# Mutating a nanobody against a bacterial carrier domain-containing protein

The target was a bacterial carrier domain-containing protein, or possibly one domain of it: MAELTAQQHEVAKLLVTTLCLEEVNPEEIVVDEPLFHEGLGLDSIDALELAVAVSNTYGFQLRSGDQQNKKIFSSLAALTDHIEKNRTV

The starting nanobody, numbered sequentially rather than by an antibody scheme: EVQLVESGGRLVRTGGSLRLSCAASGFTEEFDVMGWFRQAPGKEREVVAAINWQNGRLWHADSVKGRFTISRDNAKNTVYLQMNSLKPEDTAVYYCAALSLDDEDGELDIYWGQGTQVTVSS

A model of the two together, with the target as the first chain:
């Protein structure tokens, strides 16, 4: 059973709210499913909006050339793990 | 290394116009999006406009629709922000951003410029 953790649920709500995904229930996001294309269908403009929203919400900034940026947007699980390692709020 | 260089920010009067430029250099292959965000003193950053580099789709924030227009020059990896009907509330540092996303893996490379100051006076 792949129920969301509390942290994953918080990030899922941020995703849905930030990107105005009115048809998506945060609790129904499959935690390991790709966020882009066949998964949630997000595009690169969505990724930019999300990067800014994560920075505003959790008090850190994604930086270019940082090896820590790899695969953080691959899934809800990956994004949440990165946020929990880096958040200051 | 990829560098983003903004230019064009300056002081203008309310109702005036200004055009910002952002040129990407170093490595620019397969950018997926370029765009602009701004940060006013004491405020959070907000994305004001973006363009999907692959298909040309444009996006503008509601606060600037009808006043700002993003455009591009693919041959130069350059994006522009034409700003019309400027208001004091548009006063901010404007940053350019470029993003590359690996569709299958979700790998992200994001690059930020140093910012250019736009000040709109009464």
């Amino acid at each position: 059973m792949a129920e969301l953790t509390a942290q994953q649920h918080e990030v899922a709500k941020l995703l849905v709210t930030t990107l105005c995904l009115e048809e998506v229930n945060p609790e129904e996001i499959v935690v390991d499913e790709p966020l882009f294309h066949e998964g949630l269908g997000l595009d690169s403009i969505d990724a930019l909006e999300l990067a800014v929203a994560v920075s505003n919400t959790y008090g850190f900034q994604l930086r270019s050339g940082d090896q820590q940026n790899k695969k953080i947007f691959s899934s809800l699980a990956a994004l949440t793990d990165h946020i929990e390692k880096n958040r200051t709020v | 290394e990829v560098q983003l260089v903004e230019s064009g920010g300056r002081l203008v009067r309310t109702g005036g116009s200004l055009r910002l430029s952002c040129a990407a250099s170093g490595f620019t292959e397969e950018f997926d999006v370029m765009g602009w965000f701004r940060q006013a003193p004491g405020k959070e950053r907000e994305v004001v406009a973006a363009i999907n580099w692959q298909n040309g789709r444009l996006w503008h924030a509601d606060s600037v629709k009808g006043r700002f227009t993003i455009s591009r020059d693919n041959a130069k990896n350059t994006v522009y922000l034409q700003m019309n009907s400027l208001k004091p509330e548009d006063t901010a540092v404007y940053y350019c951003a470029a993003l590359s996303l690996d569709d299958e893996d979700g790998e992200l490379d994001i690059y930020w410029g140093q910012g250019t100051q736009v000040t709109v006076s009464s």

All structures and binding effects described here come from computation, and none was measured.

## Trp59Asn

Trp59, in the binder's CDR2, had no assignable contacts, because the starting design, our first reference, could not be placed reliably on the target. Replacing it with asparagine left the predicted stability of the complex about unchanged. Asn59 hydrogen-bonded to target Glu49, but this brought no apparent advantage and the mutation was not kept.

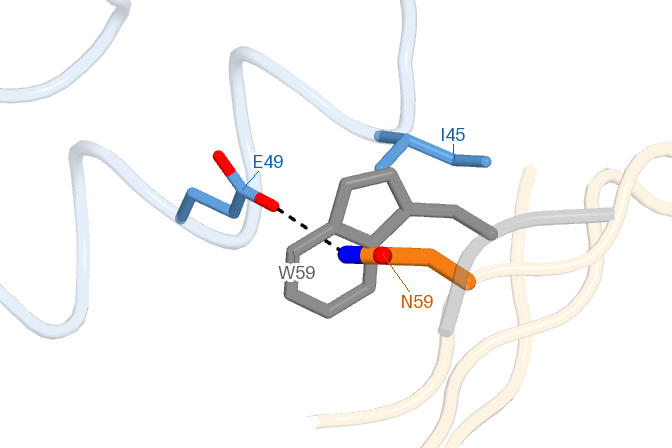
Trp59Asn, with the old side chain in gray, the new one in orange, and target Ile45 and Glu49 in blue. Dashes in these pictures mark polar contacts in a single prediction; the text goes by what most predictions agree on, which may be fewer bonds.

## Val33Phe

Val33 in CDR1, its partners likewise unknown, became phenylalanine. According to the model, this likely diminished binding. The mutant had no trustworthy pose either, so contacts could not explain the loss.

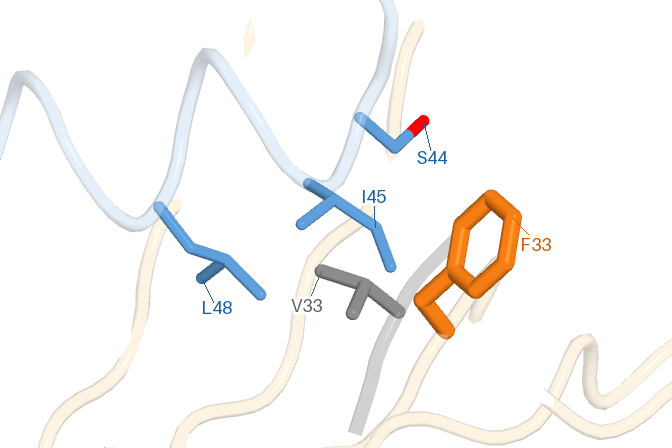
Val33Phe with target Ser44, Ile45 and Leu48.

## Leu101Phe/Gly106Asp

Two CDR3 residues of the unplaced reference changed together, Leu101 to an aromatic and Gly106 to an acid. Following these mutations, predicted binding was essentially unaltered. The binder's position remained uncertain, and neither was retained.

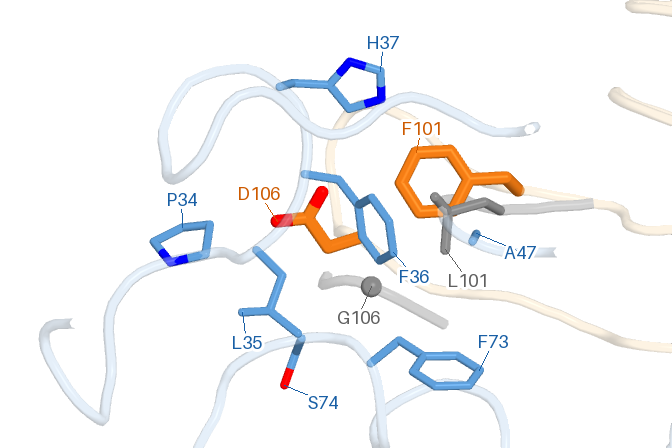
Leu101Phe/Gly106Asp with target residues including Phe36, His37, Phe73 and Ser74.

## Leu101Met/Asp103Glu

Still without known contacts, Leu101 and Asp103 in CDR3 received conservative replacements. The mutant was modelled as about as potent a binder as the reference. Met101 lay against target Phe36 and Ser44, while Glu103 only grazed target His37. Preserving the chemistry perhaps changed too little to matter, and the starting design stayed the reference.

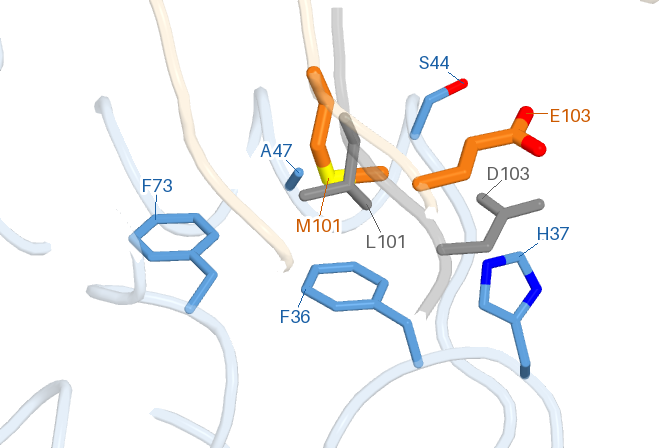
Leu101Met/Asp103Glu with target Phe36, His37 and Ser44.

## Val33Ala/Ile110Phe

Val33 in CDR1 was trimmed to alanine and Ile110 in CDR3 enlarged to phenylalanine; neither had defined partners beforehand. The pair was expected to improve binding and became the reference.

The binder now had a credible pose. Ala33 touched target Ser44, while Phe110 rested on Leu48 and Ala51 of a target helix and made a backbone-to-backbone hydrogen bond with target Gly65. An aromatic ring plausibly suited this nonpolar patch, and a preference for something small at 33 would fit the Val33Phe result, but the two contributions could not be separated.

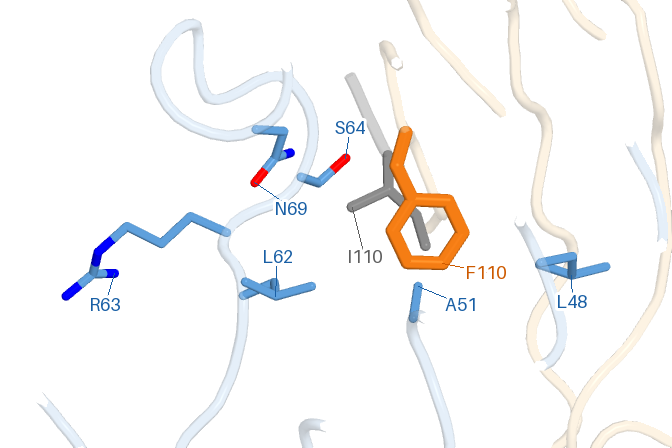
Ile110Phe with target Leu48, Ala51 and Leu62.

## Leu99Asn/Leu108Val

In CDR3, Leu99 had contacted target Ser44, Ala47 and Leu48. Leu108 had touched target Phe36, Ala47 and Phe73, its backbone hydrogen-bonded to that of Lys70. Introducing asparagine and valine, respectively, raised predicted binding, and both were carried forward.

Asn99 stayed against Leu48 and hydrogen-bonded to the Ser44 backbone, while Val108 kept Phe36 and the Lys70 bond. Binder Ala33, Asp103 and Glu107 picked up target Ile45, His37 and Lys71, respectively, as the framework lost contacts with target Leu48, Gln61 and Leu62. The smaller side chains may have let CDR3 settle differently, though neither could be credited alone.

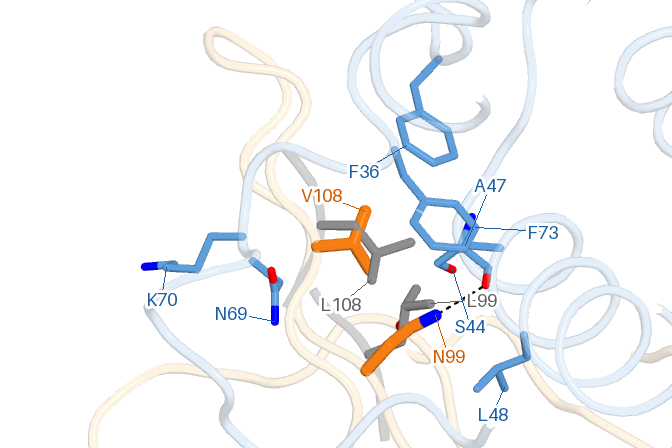
Leu99Asn/Leu108Val with target Phe36, Ser44, Leu48 and Lys70.

## Leu101Asp

Binder Leu101, which now leaned on target Phe36, became aspartate. This destabilized the modelled complex, and the mutant was dropped. Asp101 left Phe36 to touch and hydrogen-bond with target His37, and binder Glu107 no longer packed against target Lys71. The polar bond probably did not repay the loss of nonpolar cover for the phenyl ring.

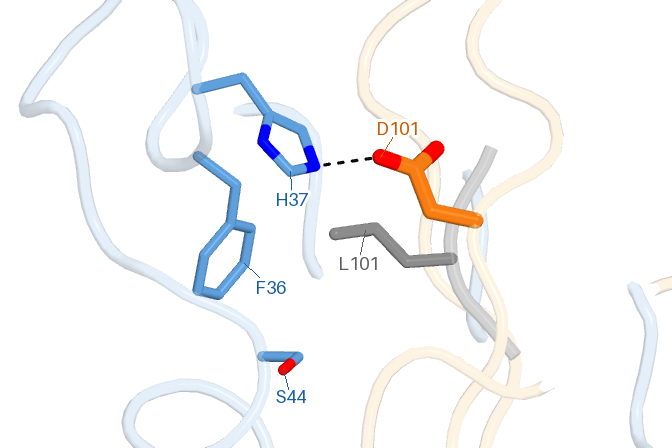
Leu101Asp with target Phe36, His37 and Ser44.

## Arg57His/Trp59Asn

In CDR2, Arg57 had formed a salt bridge with target Asp43, and Trp59 had lain across target Ile45 and Glu49. By the model's account, changing them to histidine and asparagine likely had no real effect on binding. His57 merely brushed Ile45, whereas Asn59 touched Ile45 and hydrogen-bonded to Glu49. Either the salt bridge mattered little or new contacts offset its loss. The reference stood.

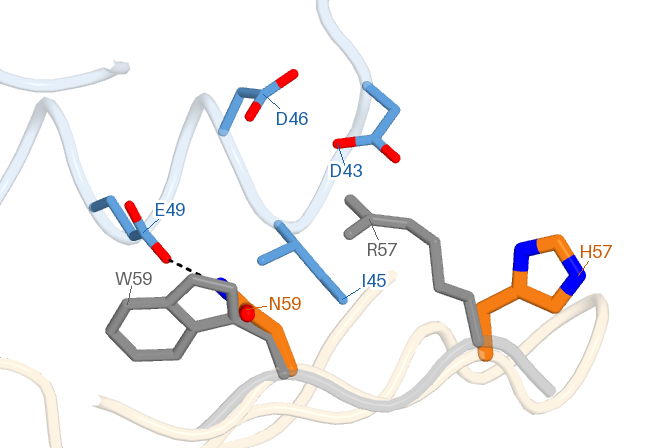
Arg57His/Trp59Asn with target Asp43, Ile45 and Glu49.

## Asp109Leu

Asp109 in CDR3 had rested against target Lys70 and formed a salt bridge with it. After its mutation to leucine, computed binding was enhanced, giving a new reference. Leu109 still touched Lys70 and also reached target Gln67, while framework Arg45 regained a hydrogen bond to target Gln61. A surface salt bridge often barely repays the cost of shedding water, so broader packing here may have been worth more.

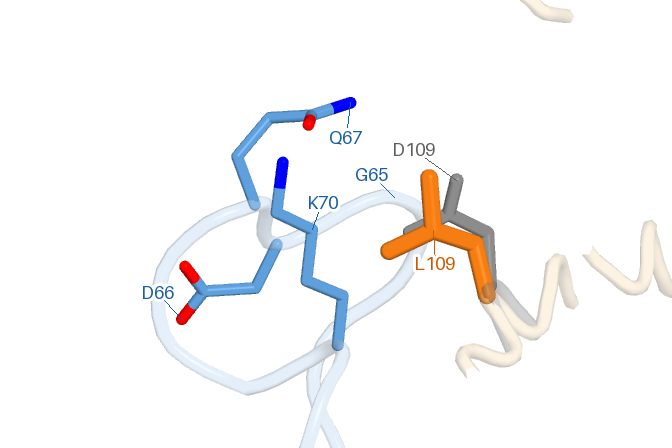
Asp109Leu with target Gly65, Asp66, Gln67 and Lys70.

## Glu107Val

Glu107 in CDR3 had lain along target Lys70 and Lys71, pairing its charge with Lys71. Valine there rendered the binder far less potent in the prediction and was rejected. Val107 touched only Lys70, and hydrogen bonds from binder Asp103 to target His37 and from binder Trp112 to the target Leu62 backbone disappeared. Unlike Asp109, this acid seemed important, perhaps because it anchored the loop against the lysines.

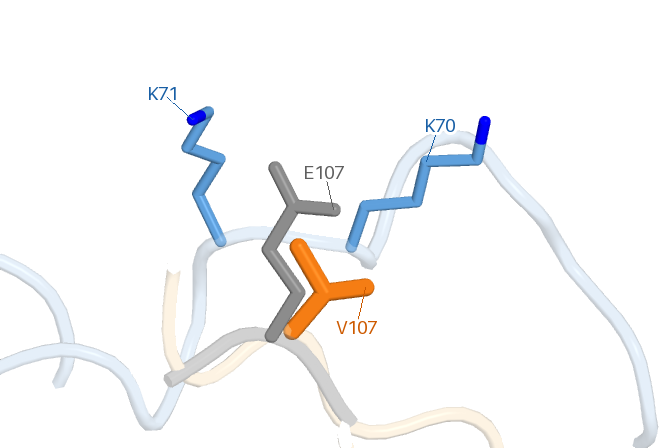
Glu107Val with target Lys70 and Lys71.

## Asn52Tyr/Phe110Pro

Asn52 in CDR2 had touched target Ile45. Phe110 had sat among target Ala47, Leu48, Ala51, Leu62 and Phe73, its backbone bonded to Gly65. Tyrosine at 52 with proline at 110 was expected to weaken binding severely, and the pair was discarded.

No reliable pose remained. Proline has neither an aromatic ring nor a backbone NH, making it the natural suspect, but the bulkier Tyr52 could also have contributed.

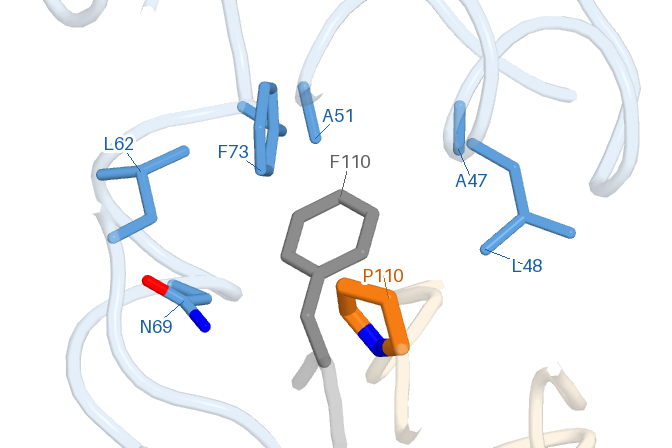
Phe110Pro with target Ala47, Leu48, Ala51, Leu62 and Phe73.

## Leu101Lys

In this reference, binder Leu101 touched both Phe36 and Ser44 of the target. Introducing lysine lowered predicted binding sharply, so leucine stayed. Lys101 made only glancing contact with target His37, and the binder lost the Asp103 hydrogen bond to His37 and the Val108 backbone bond to target Lys70. A new salt bridge from binder Asp102 to Lys70 did not compensate. A charge beside Phe36 seemingly unsettled the surrounding loop.

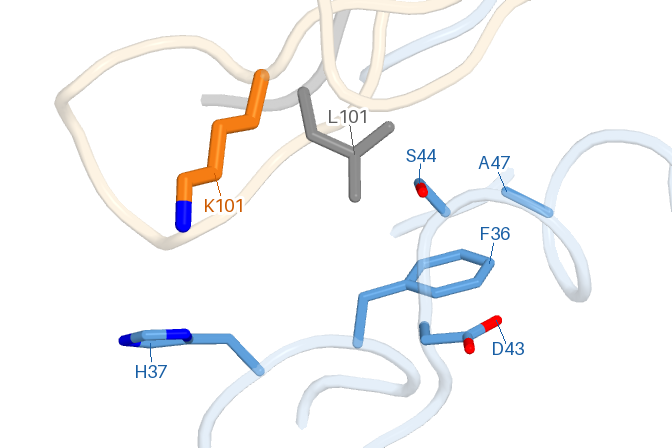
Leu101Lys with target Phe36, His37, Asp43 and Ser44.

## Asp103Tyr

Asp103 in CDR3, hydrogen-bonded to target His37, became tyrosine. The mutation stabilized the predicted complex and was carried into the reference. Tyr103 packed against both target Phe36 and His37. The backbone of binder Asp105 gained a hydrogen bond to target Lys71, and binder Leu109 and Trp112 added packing with target Gly65 and Leu62, respectively. The two target rings probably suited an aromatic neighbour better than a small carboxylate.

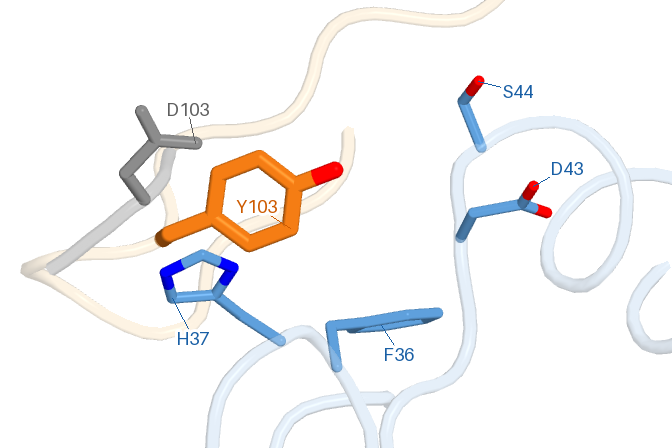
Asp103Tyr with target Phe36, His37, Asp43 and Ser44.

## Gly106Ser

Gly106 in CDR3 had only skimmed target Lys70, Lys71 and Ser74. The model suggested that serine there made no appreciable difference to binding. Ser106 settled against Ser74, apparently too peripheral a contact to count, and was not adopted.

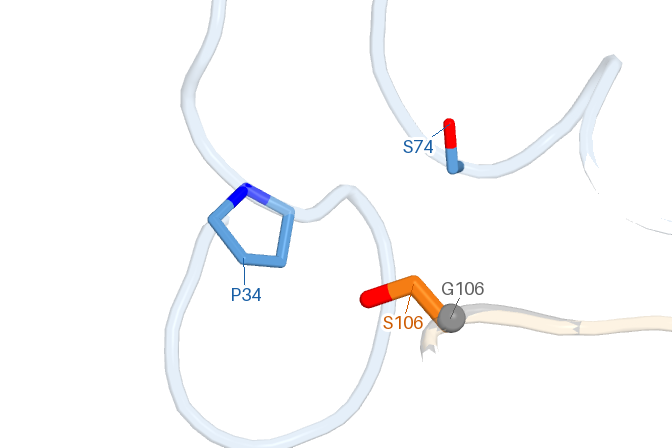
Gly106Ser with target Pro34 and Ser74.

## Arg57Tyr/Leu109Asp

Binder Arg57, salt-bridged to target Asp43, became tyrosine, while Leu109, which spanned target Gly65, Asp66, Gln67 and Lys70, returned to aspartate. Predicted binding was then greatly reduced, and the reference was kept.

Tyr57 lay on target Ile45. Asp109 restored its salt bridge to Lys70 but lacked the leucine's packing, and binder Glu107 lost its own bridge to that lysine, suggesting that the acids competed. The direction agreed with Asp109Leu, although Tyr57 may have added to the loss.

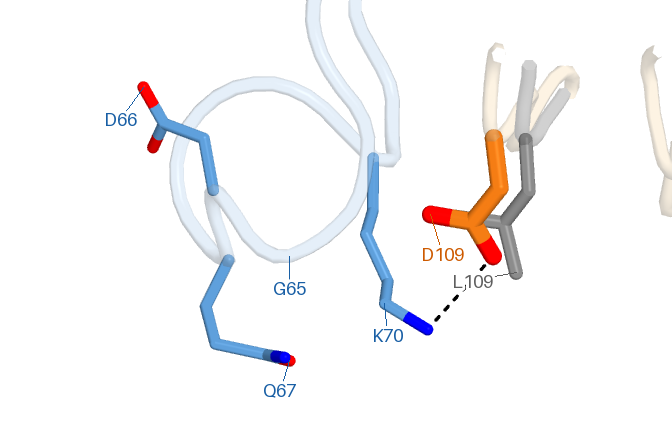
Leu109Asp with target Gly65, Asp66, Gln67 and Lys70.

## Gly106Asn

Binder Gly106, at the fringe of target Lys70, Lys71 and Ser74, next became asparagine. The mutant was computed to bind about as well as the reference, which it did not replace. Asn106 reached target Pro34 and Ser74, but as with serine, extra contact at this edge seemed to add little.

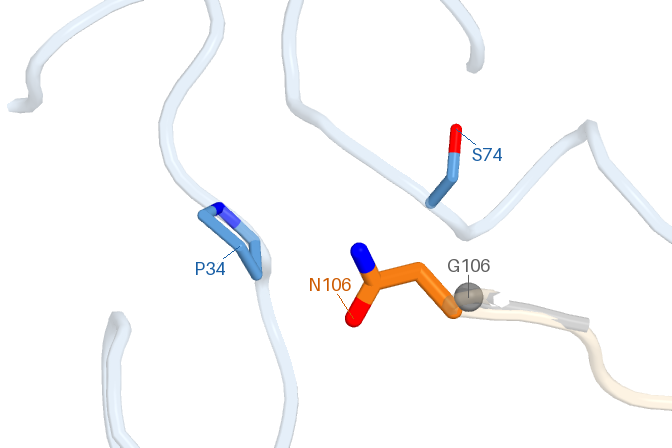
Gly106Asn with target Pro34 and Ser74.

## Leu101Arg

Binder Leu101, still against target Phe36 and Ser44, was changed to arginine. This was expected to weaken binding greatly and was not kept. Arg101 lay against target His37 and hydrogen-bonded to it, while binder Tyr103 lost both Phe36 and His37. Like aspartate and lysine, arginine abandoned Phe36, and here it probably displaced the tyrosine too.

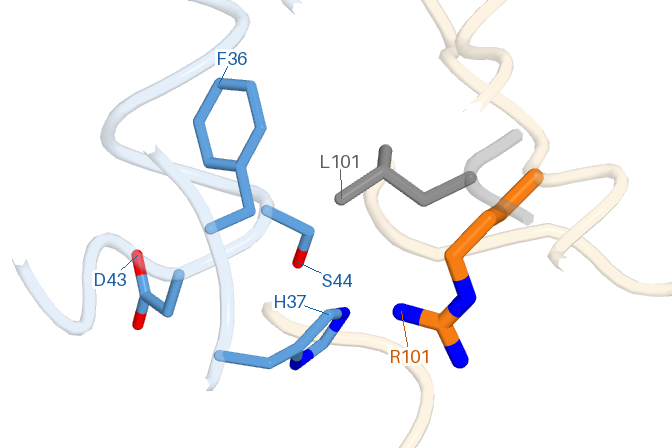
Leu101Arg with target Phe36, His37, Asp43 and Ser44.

## Asn52Glu/Leu101Val

Binder Asn52 had contacted target Ile45, and Leu101 target Phe36 and Ser44. Introducing glutamate and valine, respectively, left predicted binding roughly intact, and the reference did not change.

Val101 preserved both contacts, consistent with a need for nonpolar character more than for leucine itself. Glu52 kept Ile45 but came close to the like charge of target Asp43. Binder Tyr103 gained a hydrogen bond to the Ser44 backbone as Asp105 lost its bond to target Lys71, so small effects may have cancelled.

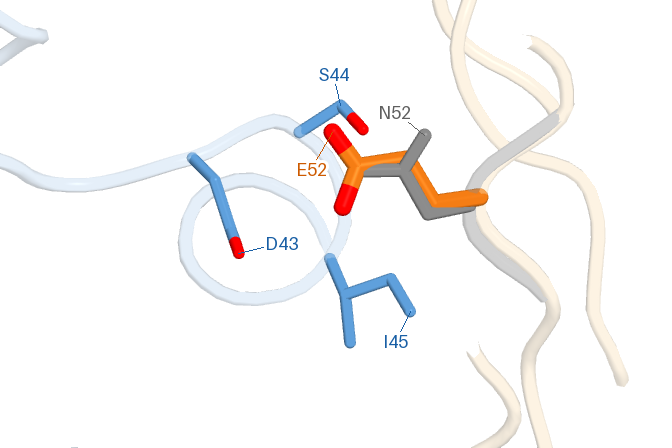
Asn52Glu with target Asp43, Ser44 and Ile45.

## Val33Ala/Leu99Asn/Asp103Tyr/Leu108Val/Asp109Leu/Ile110Phe

The best design overall was the reference established by Asp103Tyr. It had a confidently modelled interface and was predicted to bind far better than the starting nanobody.

Its sequence was: EVQLVESGGRLVRTGGSLRLSCAASGFTEEFDAMGWFRQAPGKEREVVAAINWQNGRLWHADSVKGRFTISRDNAKNTVYLQMNSLKPEDTAVYYCAANSLDYEDGEVLFYWGQGTQVTVSS

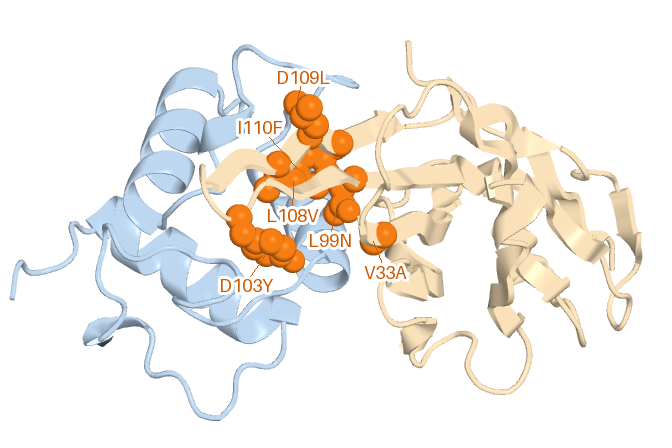
The final complex, with the target in pale blue, the binder in pale orange, and side chains that differ from the start as orange spheres.

The predictions favored an interface carried mainly by CDR3. An aromatic at binder position 110 covered the nonpolar patch formed by target Ala47, Leu48, Ala51, Leu62 and Phe73. Target Phe36 was best served by a nonpolar residue at 101 and a tyrosine at 103 that also met His37, with Val108 alongside. Target Lys70 and Lys71 favored glutamate at binder 107, but leucine over a second acid at 109.

Backbone hydrogen bonds from binder 108 and 110 to target Lys70 and Gly65 supported this arrangement, as did framework Trp112 against target Ala51, Leu62 and Ser64. A small residue at 33 and an amide at 99 fitted around target Ser44, though each entered as half of a pair. Position 106 tolerated small polar residues, and the Arg57His/Trp59Asn pair made little difference.

The predictions argued against a charge of either sign at 101, against losing the acid at 107 and against aspartate at 109. With less certainty, they also disfavored bulk at 33 and proline at 110.